Reading a nanobody interface, mutant by mutant

A leucine on a strand of the target, a DUF2188 domain-containing protein from Actinomycetes, offers a hydrophobic spot among charged neighbours. In the starting nanobody, the binding loops CDR1 and CDR3 meet around it, while CDR2 faces the charges nearby.

Target sequence: MTVTRTRFTERRAPCGKLRGGEHYETRDDQGLTSDQMLFDCGCKVSREEYHDGSVEHIAVRHDGRLVSHETIGEHGA

Starting nanobody: QVQLQESGGGLVQAGGSLRLSCTTSGFTSDYYIMSWFRQAPGEEREFVGAINSRGDDTDYADSVKGRFTISRDNAKNTFYLQMNSLKTEDTAVYYCAKRDFTVDDGRLGLHIYWGQGTQVTVSS

A model of the two together, with the target as the first chain:
């Protein structure tokens, strides 16, 4: 597993405000990627790839409330 | 394993000042966010401000900008919320929170840890 951390300056956080933060990209041994953004306010947005080609997106407010949880279908469409 | 303890809450007159403390223990990653939140009865928990683990970036809710300041001590075990020019609308339970990375079952995850809260009451 590899982890790349980069800074972003302004993105809309799950709380609705524009915030900076840290973006973590991970790649497992099979090449599947995960993107996780930790906003400076503590909000989180994540995106995970799965072997069946589906992609999961999760957004959580800085107080722990789930804002969205979506699974996007298979790739190659 | 991460433990957070707030202190310093109390009763203060409008226009006054108060300093809250948050003491942290447990394992700490290379990057994490320490935040202050507040919640008044019947309202949603509201973001107050945050400081990153390096201490080089802070952020504040518009409602407290210029009045509240987040800082930390040299040992990085204690984080502070300095509240100046307090208003009755600042009355709430104030929570310290930590958000950091943890490896769960071989995956990298982000987690949030909460303190138990400290009451701040601002009287007119």
């Amino acid at each position: 597993m590899t982890v790349t951390r980069t800074r972003f300056t302004e993105r809309r956080a799950p709380c609705g405000k524009l915030r900076g933060g840290e973006h973590y990209e991970t790649r497992d041994d099979q090449g599947l990627t995960s993107d996780q953004m930790l906003f400076d306010c503590g909000c989180k947005v994540s995106r995970e790839e799965y072997h069946d080609g589906s992609v999961e997106h999760i957004a959580v407010r800085h107080d722990g409330r789930l804002v969205s949880h979506e699974t996007i279908g298979e790739h190659g469409a | 394993q991460v433990q957070l303890q707030e202190s310093g809450g109390g009763l203060v007159q409008a226009g006054g000042s108060l300093r809250l403390s948050c003491t942290t223990s447990g394992f700490t990653s290379d990057y994490y966010i320490m935040s202050w939140f507040r919640q008044a009865p019947g309202e949603e928990r509201e973001f107050v401000g945050a400081i990153n683990s390096r201490g080089d970036d802070t952020d504040y809710a518009d409602s407290v900008k210029g009045r509240f300041t987040i800082s930390r001590d040299n040992a990085k075990n204690t984080f502070y919320l300095q509240m100046n020019s307090l208003k009755t609308e600042d009355t709430a339970v104030y929570y310290c929170a930590k958000r950091d990375f943890t490896v769960d079952d071989g995956r990298l995850g982000l987690h949030i840890y909460w303190g138990q809260g400290t009451q701040v009451t601002v009287s007119s």

That leucine is the target's L38. Numbering runs sequentially along each chain, without an antibody scheme. Every structure and binding outcome here is a prediction, with no affinity measurement behind it. All mutations are in the binder, and each mutant is made from and compared with the reference, the best design so far.

Problem. The mutations are L to S at position 110 and I to M at position 112, both in CDR3. L110 rests against the target's L38 and K44, while I112 has no steady partner. How does this mutant fare?

Solution. It is expected to be a weaker binder, and it has no reliable pose. Serine may be too small and polar to cover the target's L38, though either mutation could be responsible.

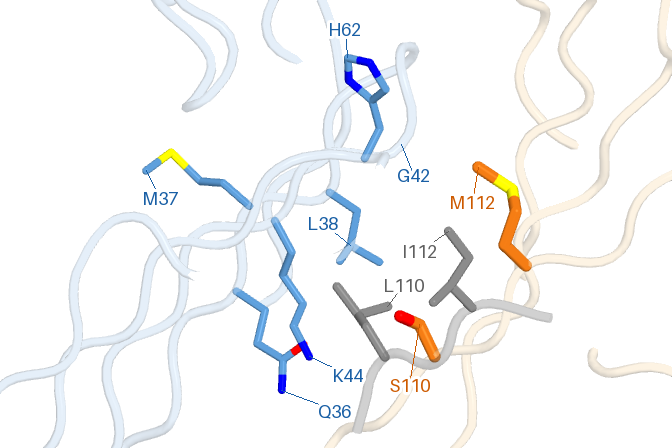
Mutations to S110 and M112 near target L38 and K44, with old side chains gray, new ones orange and target residues blue. Dashes in these pictures mark polar contacts in a single prediction; some don't hold up in repeat predictions, and the text doesn't count them.

Problem. Take I to L at position 33, R to E at position 99 and G to Y at position 106. In CDR1, I33 touches target L38 and D40. In CDR3, R99 touches target L38 and hydrogen-bonds to the G42 backbone, and G106 grazes target M1. What follows?

Solution. The mutant comes out far behind in the prediction and cannot be placed with confidence. Putting an acid near the target's D40 is one plausible cost, but the mutations cannot be judged separately.

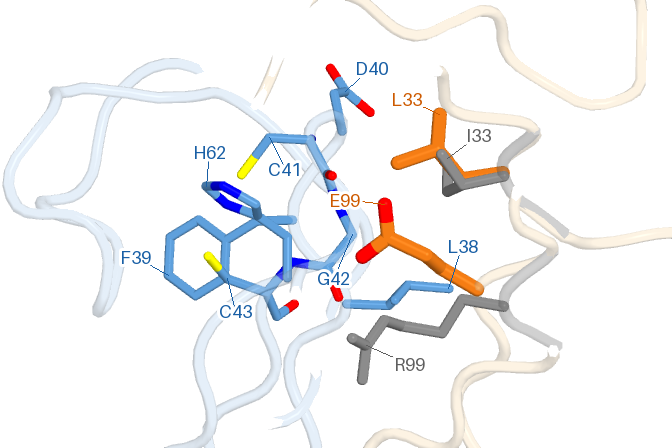
Mutations to E99 and L33, overlaid on the reference pose near target L38, D40 and G42.

Problem. What about R to Y at position 99 alone, replacing the arginine beside the target's L38 and G42?

Solution. A weaker binder is expected, with uncertain placement. A rigid ring may fit poorly where a flexible chain lies.

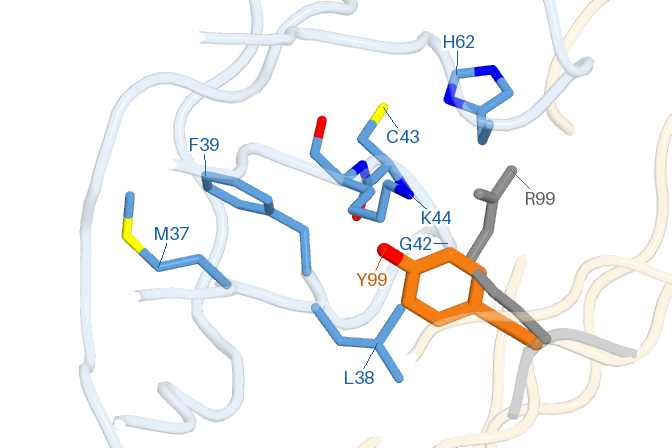
R to Y at position 99, overlaid on the reference pose near target L38 and G42.

Problem. The binder's S35, in CDR1, brushes target C41, and its L110 meets target L38 and K44. What comes of S to M at position 35 with L to M at position 110?

Solution. This pair falls behind in the prediction. No dependable pose emerges, so crowding at position 35 and the loss of leucine's branched shape are only possible explanations.

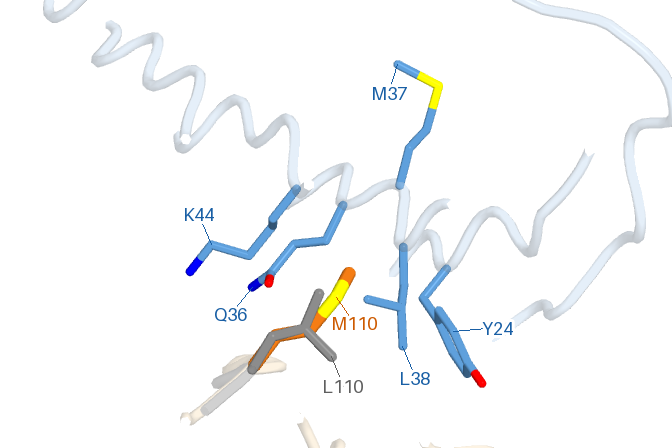
L to M at position 110, near target L38 and K44.

Problem. Y31 in CDR1 lies against target E22, Y24 and L38 and hydrogen-bonds to D40. What does Y to R at position 31 do?

Solution. The mutant is expected to bind more weakly, and its pose is unresolved. Arginine could complement the nearby acids, but it probably cannot replace the ring's broad packing surface.

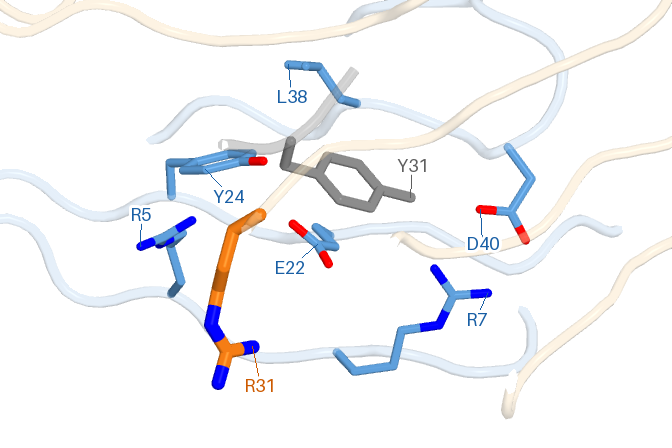
Y to R at position 31, near target E22, Y24, L38 and D40.

Problem. Consider S to R at position 35, F to D at position 101 and G to Y at position 106. F101 in CDR3 covers target Y24 and L38, while the other two skim target C41 and M1, respectively. Which way does the prediction go?

Solution. The mutant comes out behind, without a trustworthy pose. Aspartate seems a poor match for a hydrophobic patch, although the added bulk elsewhere may also matter.

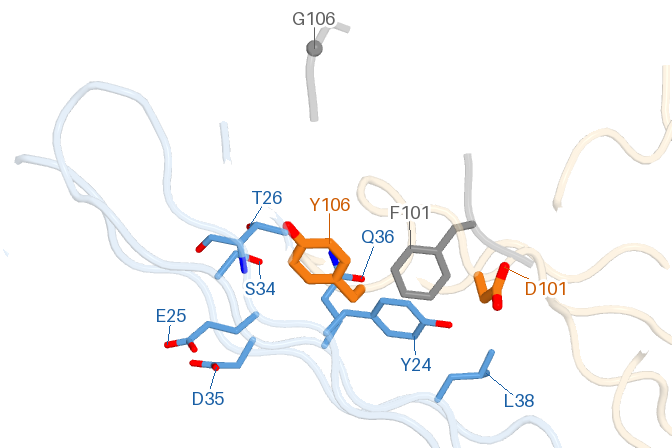
Mutations to Y106 and D101, overlaid on the reference pose near target Y24, T26 and L38.

Problem. The binder's R99 contacts target L38 and donates a hydrogen bond to the G42 backbone. What happens with R to M at position 99?

Solution. The prediction is about level, and the starting design remains the reference. M99 touches target G42, and the binder's N52 gains a hydrogen bond to target D40. A slender, flexible chain apparently serves here even without a charge, perhaps helped by that new bond.

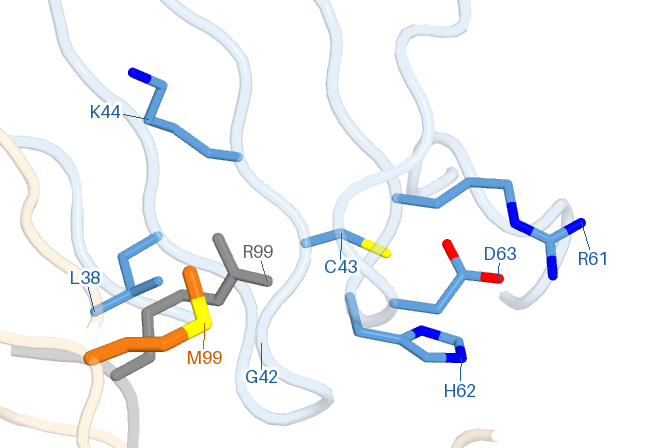
R to M at position 99, near target L38, G42 and K44.

Problem. Combine S to Y at position 29, I to N at position 33 and R to K at position 99. S29 in CDR1 has no lasting contact, I33 meets target L38 and D40, and R99 meets target L38 and G42. What is the result?

Solution. Weaker binding is expected, and no pose is convincing. Lysine keeps the charge, but that does not carry the combination. Polar asparagine beside the target's L38 may contribute to the loss.

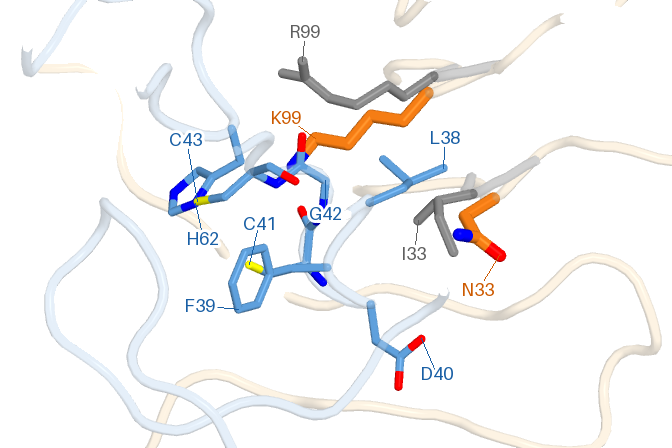
Mutations to K99 and N33, overlaid on the reference pose near target L38, D40 and G42.

Problem. G109 in CDR3 makes only glancing contact with target Q36. How does G to R at position 109 compare?

Solution. It comes out ahead in the prediction and becomes the reference. R109 forms a salt bridge with target E48. The binder's Y31 also gains a hydrogen bond to target R7, while its L108 loses a backbone bond to target Q36. The new charge pair probably outweighs that loss.

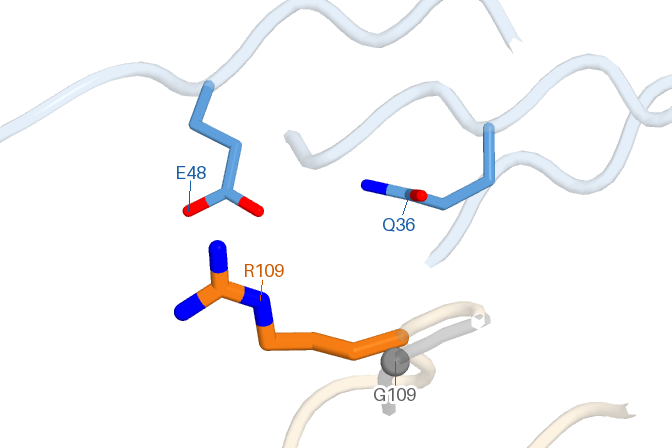
G to R at position 109, near target Q36 and E48.

Problem. Now take I to T at position 33, R to Y at position 54 and F to S at position 101. I33 touches target L38, D40 and G42, and F101 touches target Y24, Q36 and L38. R54 in CDR2 pairs with target E22 but sits near the target's positive R7. What is the net effect?

Solution. The mutant is expected to be a stronger binder, and all three mutations enter the reference. Y54 hydrogen-bonds to target E22, while T33 and S101 give up contact with target L38. The binder's Y31 trades its bond to target R7 for bonds to the L38 and D40 backbone. Relief of charge repulsion may help, but this mutant alone cannot assign credit.

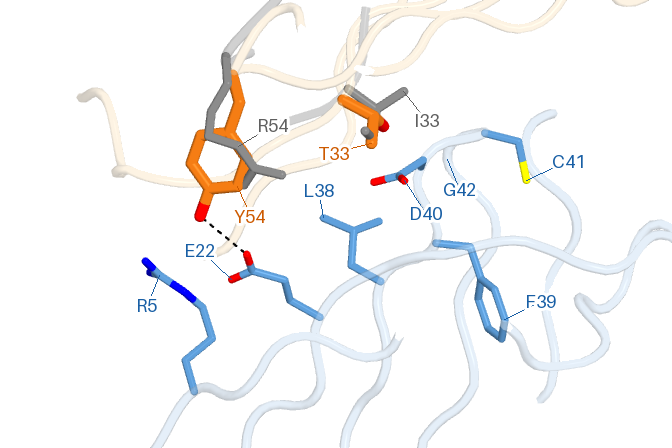
Mutations to T33 and Y54, near target E22, L38 and D40.

Problem. The binder's S101 touches target Y24. What does S to F at position 101 do on its own?

Solution. The mutant comes out behind in the prediction. F101 reaches target V3, Y24 and T26 in a shifted pose, and the binder's Y31 loses its hold on target E22 and L38. In this background, the ring seems to gain contacts at the expense of CDR1.

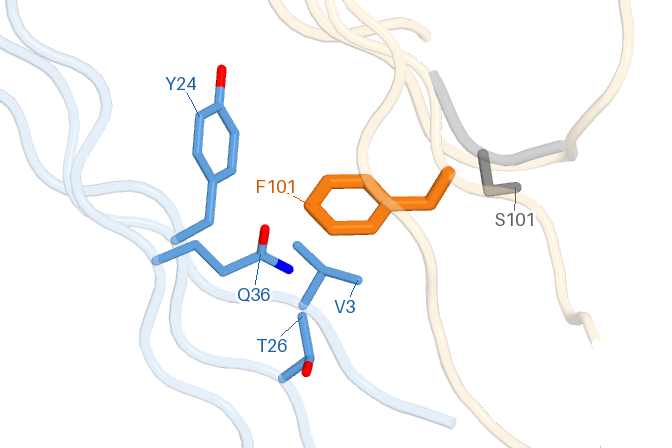
S to F at position 101 near target V3, Y24 and T26, with the reference overlaid on the mutant's pose.

Problem. In CDR2, D57 lies against the like-charged target D40, and D59 forms a salt bridge with target R19. What comes of D to K at position 57 with D to W at position 59?

Solution. A much weaker binder is expected, with no settled pose. Losing the salt bridge and adding a large ring may overwhelm any benefit from the lysine.

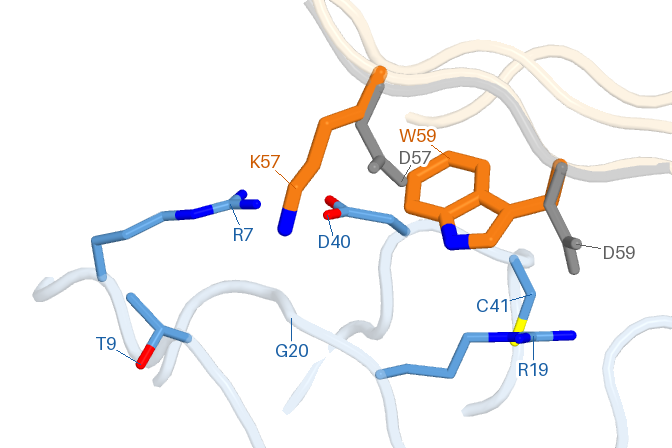
Mutations to W59 and K57, overlaid on the reference pose near target R7, R19 and D40.

Problem. The binder's Y54 leans on target E22 and hydrogen-bonds to it. How does Y to R at position 54 fare?

Solution. It lands far behind in the prediction. The pose shifts, R54 sits near the target's R5, and the binder's Y31 loses its bonds to the target backbone. The arginines around target E22 probably make a neutral partner more suitable than a positive one.

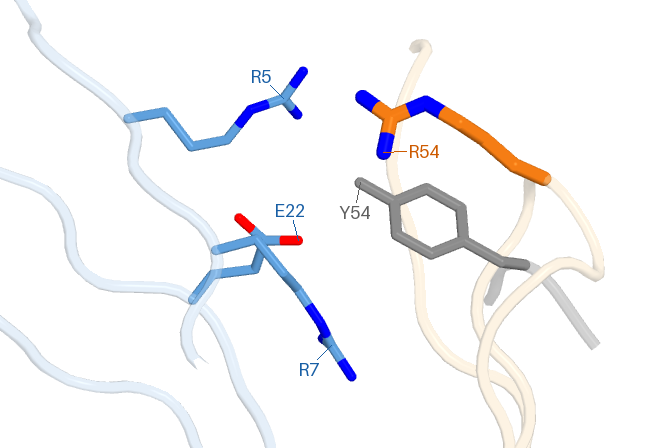
Y to R at position 54, near target R5, R7 and E22.

Problem. Y to F at position 54 keeps the ring that touches target E22 and removes the hydroxyl. What is the effect?

Solution. This mutant is expected to be a far weaker binder, and its placement is uncertain. Since only the hydroxyl differs, its hydrogen bond to target E22 is likely important.

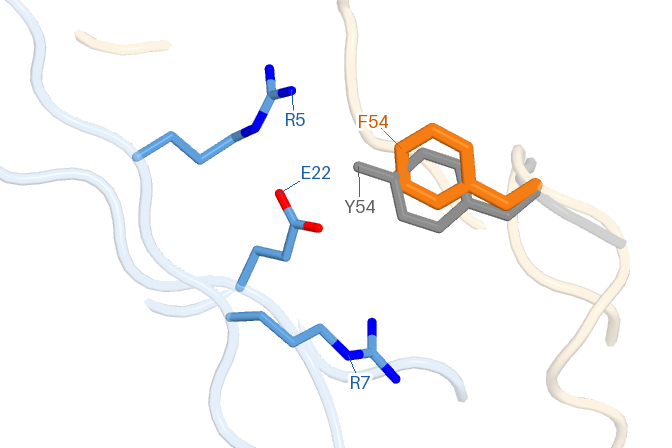
Y to F at position 54, overlaid on the reference pose near target R5, R7 and E22.

Problem. Consider N to S at position 52, L to S at position 110 and I to T at position 112. N52 in CDR2 hydrogen-bonds to target D40, L110 contacts target Q36, L38 and K44, and I112 grazes the target loop around H62. Where does this mutant stand?

Solution. It comes out far behind in the prediction, with no reliable pose. The shorter side chains may sacrifice both a hydrogen bond and hydrophobic cover, in unknown proportions.

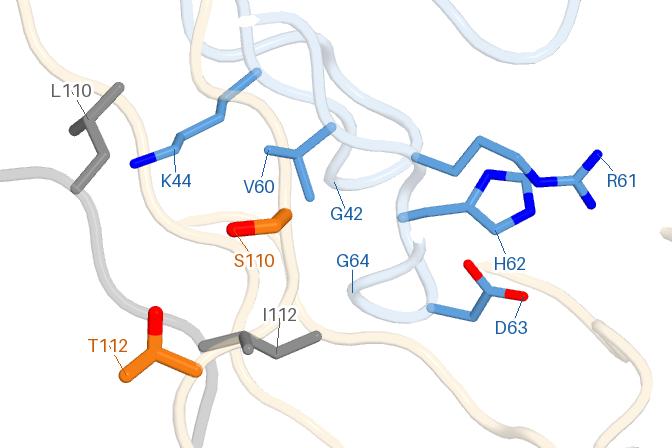
Mutations to S110 and T112, overlaid on the reference pose near target K44 and H62.

Problem. The mutations are D to K at position 57, R to T at position 109 and L to W at position 110. D57 adjoins target D40, R109 pairs with target E48, and L110 meets target Q36, L38 and K44. What happens?

Solution. Binding is expected to be weaker. In a different pose, K57 touches target R7, T109 has no steady partner, and W110 contacts target L38 and K44. The lost salt bridge is a plausible cost, though the rearrangement blurs the cause.

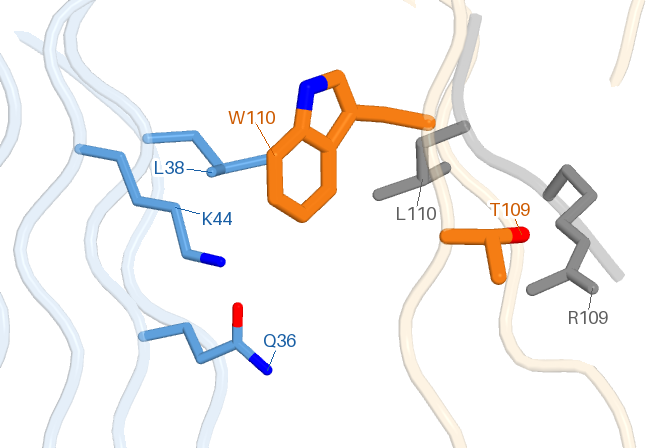
Mutations to W110 and T109 near target Q36, L38 and K44, with the reference overlaid on the mutant's pose.

Problem. Take Y to F at position 31, R to L at position 99 and L to S at position 110. All three old residues touch target L38. Y31 also hydrogen-bonds to target D40 and the L38 backbone, and R99 to the target backbone at G42 and R61. How does the combination compare?

Solution. It trails the reference in the prediction. The pose shifts, with F31 against target V3, R5 and Y24, while L99 and S110 still reach target L38. Losing the tyrosine hydroxyl may loosen CDR1, but that mutation is not isolated.

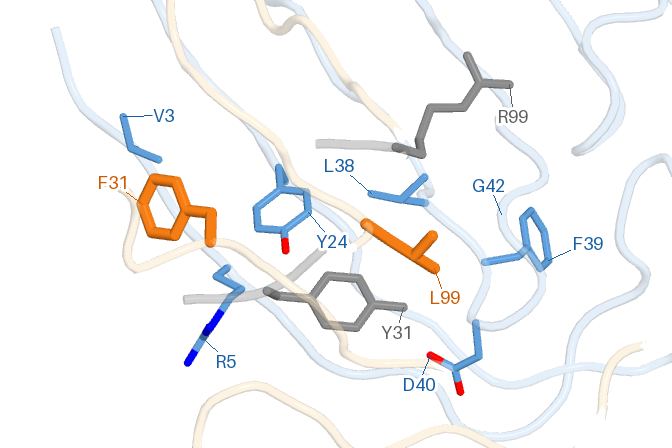
Mutations to F31 and L99, near target R5, Y24, L38 and D40.

Problem. The binder's T33 touches target D40 and G42, and its S101 touches target Y24. What comes of T to I at position 33 with S to F at position 101?

Solution. The mutant comes out far ahead in the prediction and becomes the reference. I33 adds contact with target L38, and F101 spans target Y24, Q36 and L38. Because F101 alone falls behind, isoleucine makes the difference between those two mutants. It may steady the binder over the target's leucine so that the ring can settle there too.

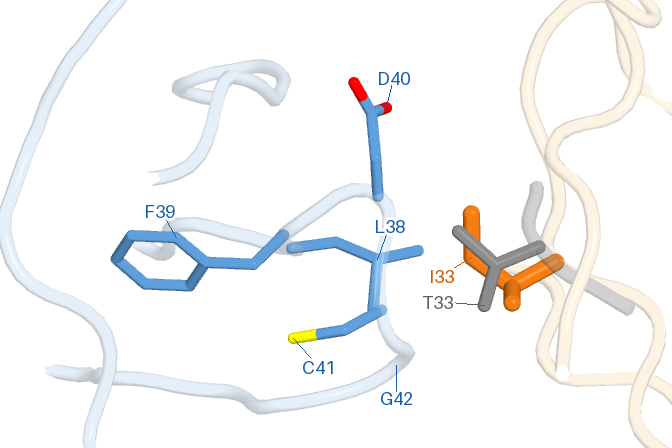
T to I at position 33, near target L38, D40 and G42.

This reference is the best design overall, and it is expected to be a far stronger binder than the start. Its net mutations are R to Y at position 54 and G to R at position 109.

Final sequence: QVQLQESGGGLVQAGGSLRLSCTTSGFTSDYYIMSWFRQAPGEEREFVGAINSYGDDTDYADSVKGRFTISRDNAKNTFYLQMNSLKTEDTAVYYCAKRDFTVDDGRLRLHIYWGQGTQVTVSS

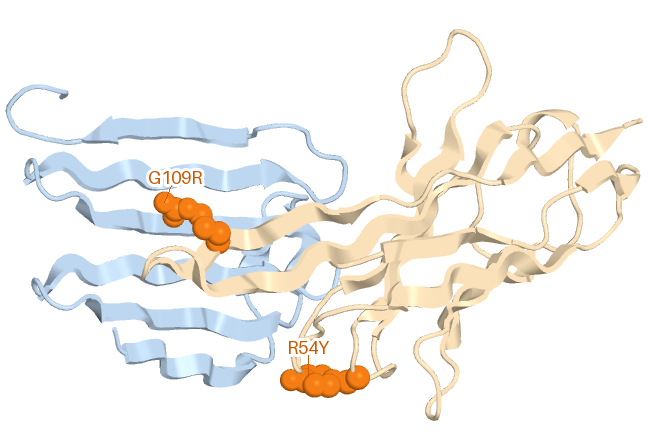
The final complex, with the target pale blue, the binder pale orange and side chains that differ from the start as orange spheres.

The predictions favor a binder that surrounds the target's L38 with hydrophobic side chains: I33, F101 and L110, alongside the ring of Y31. These choices depend on one another, since phenylalanine at position 101 does well with isoleucine at position 33 and poorly with threonine. Position 99 appears to suit a long, flexible chain such as arginine or methionine.

Around that core, the favored design meets the target's acids according to their surroundings. The binder's neutral Y31 and N52 hydrogen-bond to target D40, and its Y54 to target E22, where target arginines are close. Its R107 and R109 form salt bridges with target E48, and its D59 with target R19, while framework residues F37 and F47 rest on the target loop around D63.

The predictions argue most clearly against arginine at binder positions 31 and 54, removing the hydroxyl at 54, and tyrosine at 99. With less certainty, because the mutations come in groups, they also discourage serine at 110 and giving up the salt bridges at 59 and 109.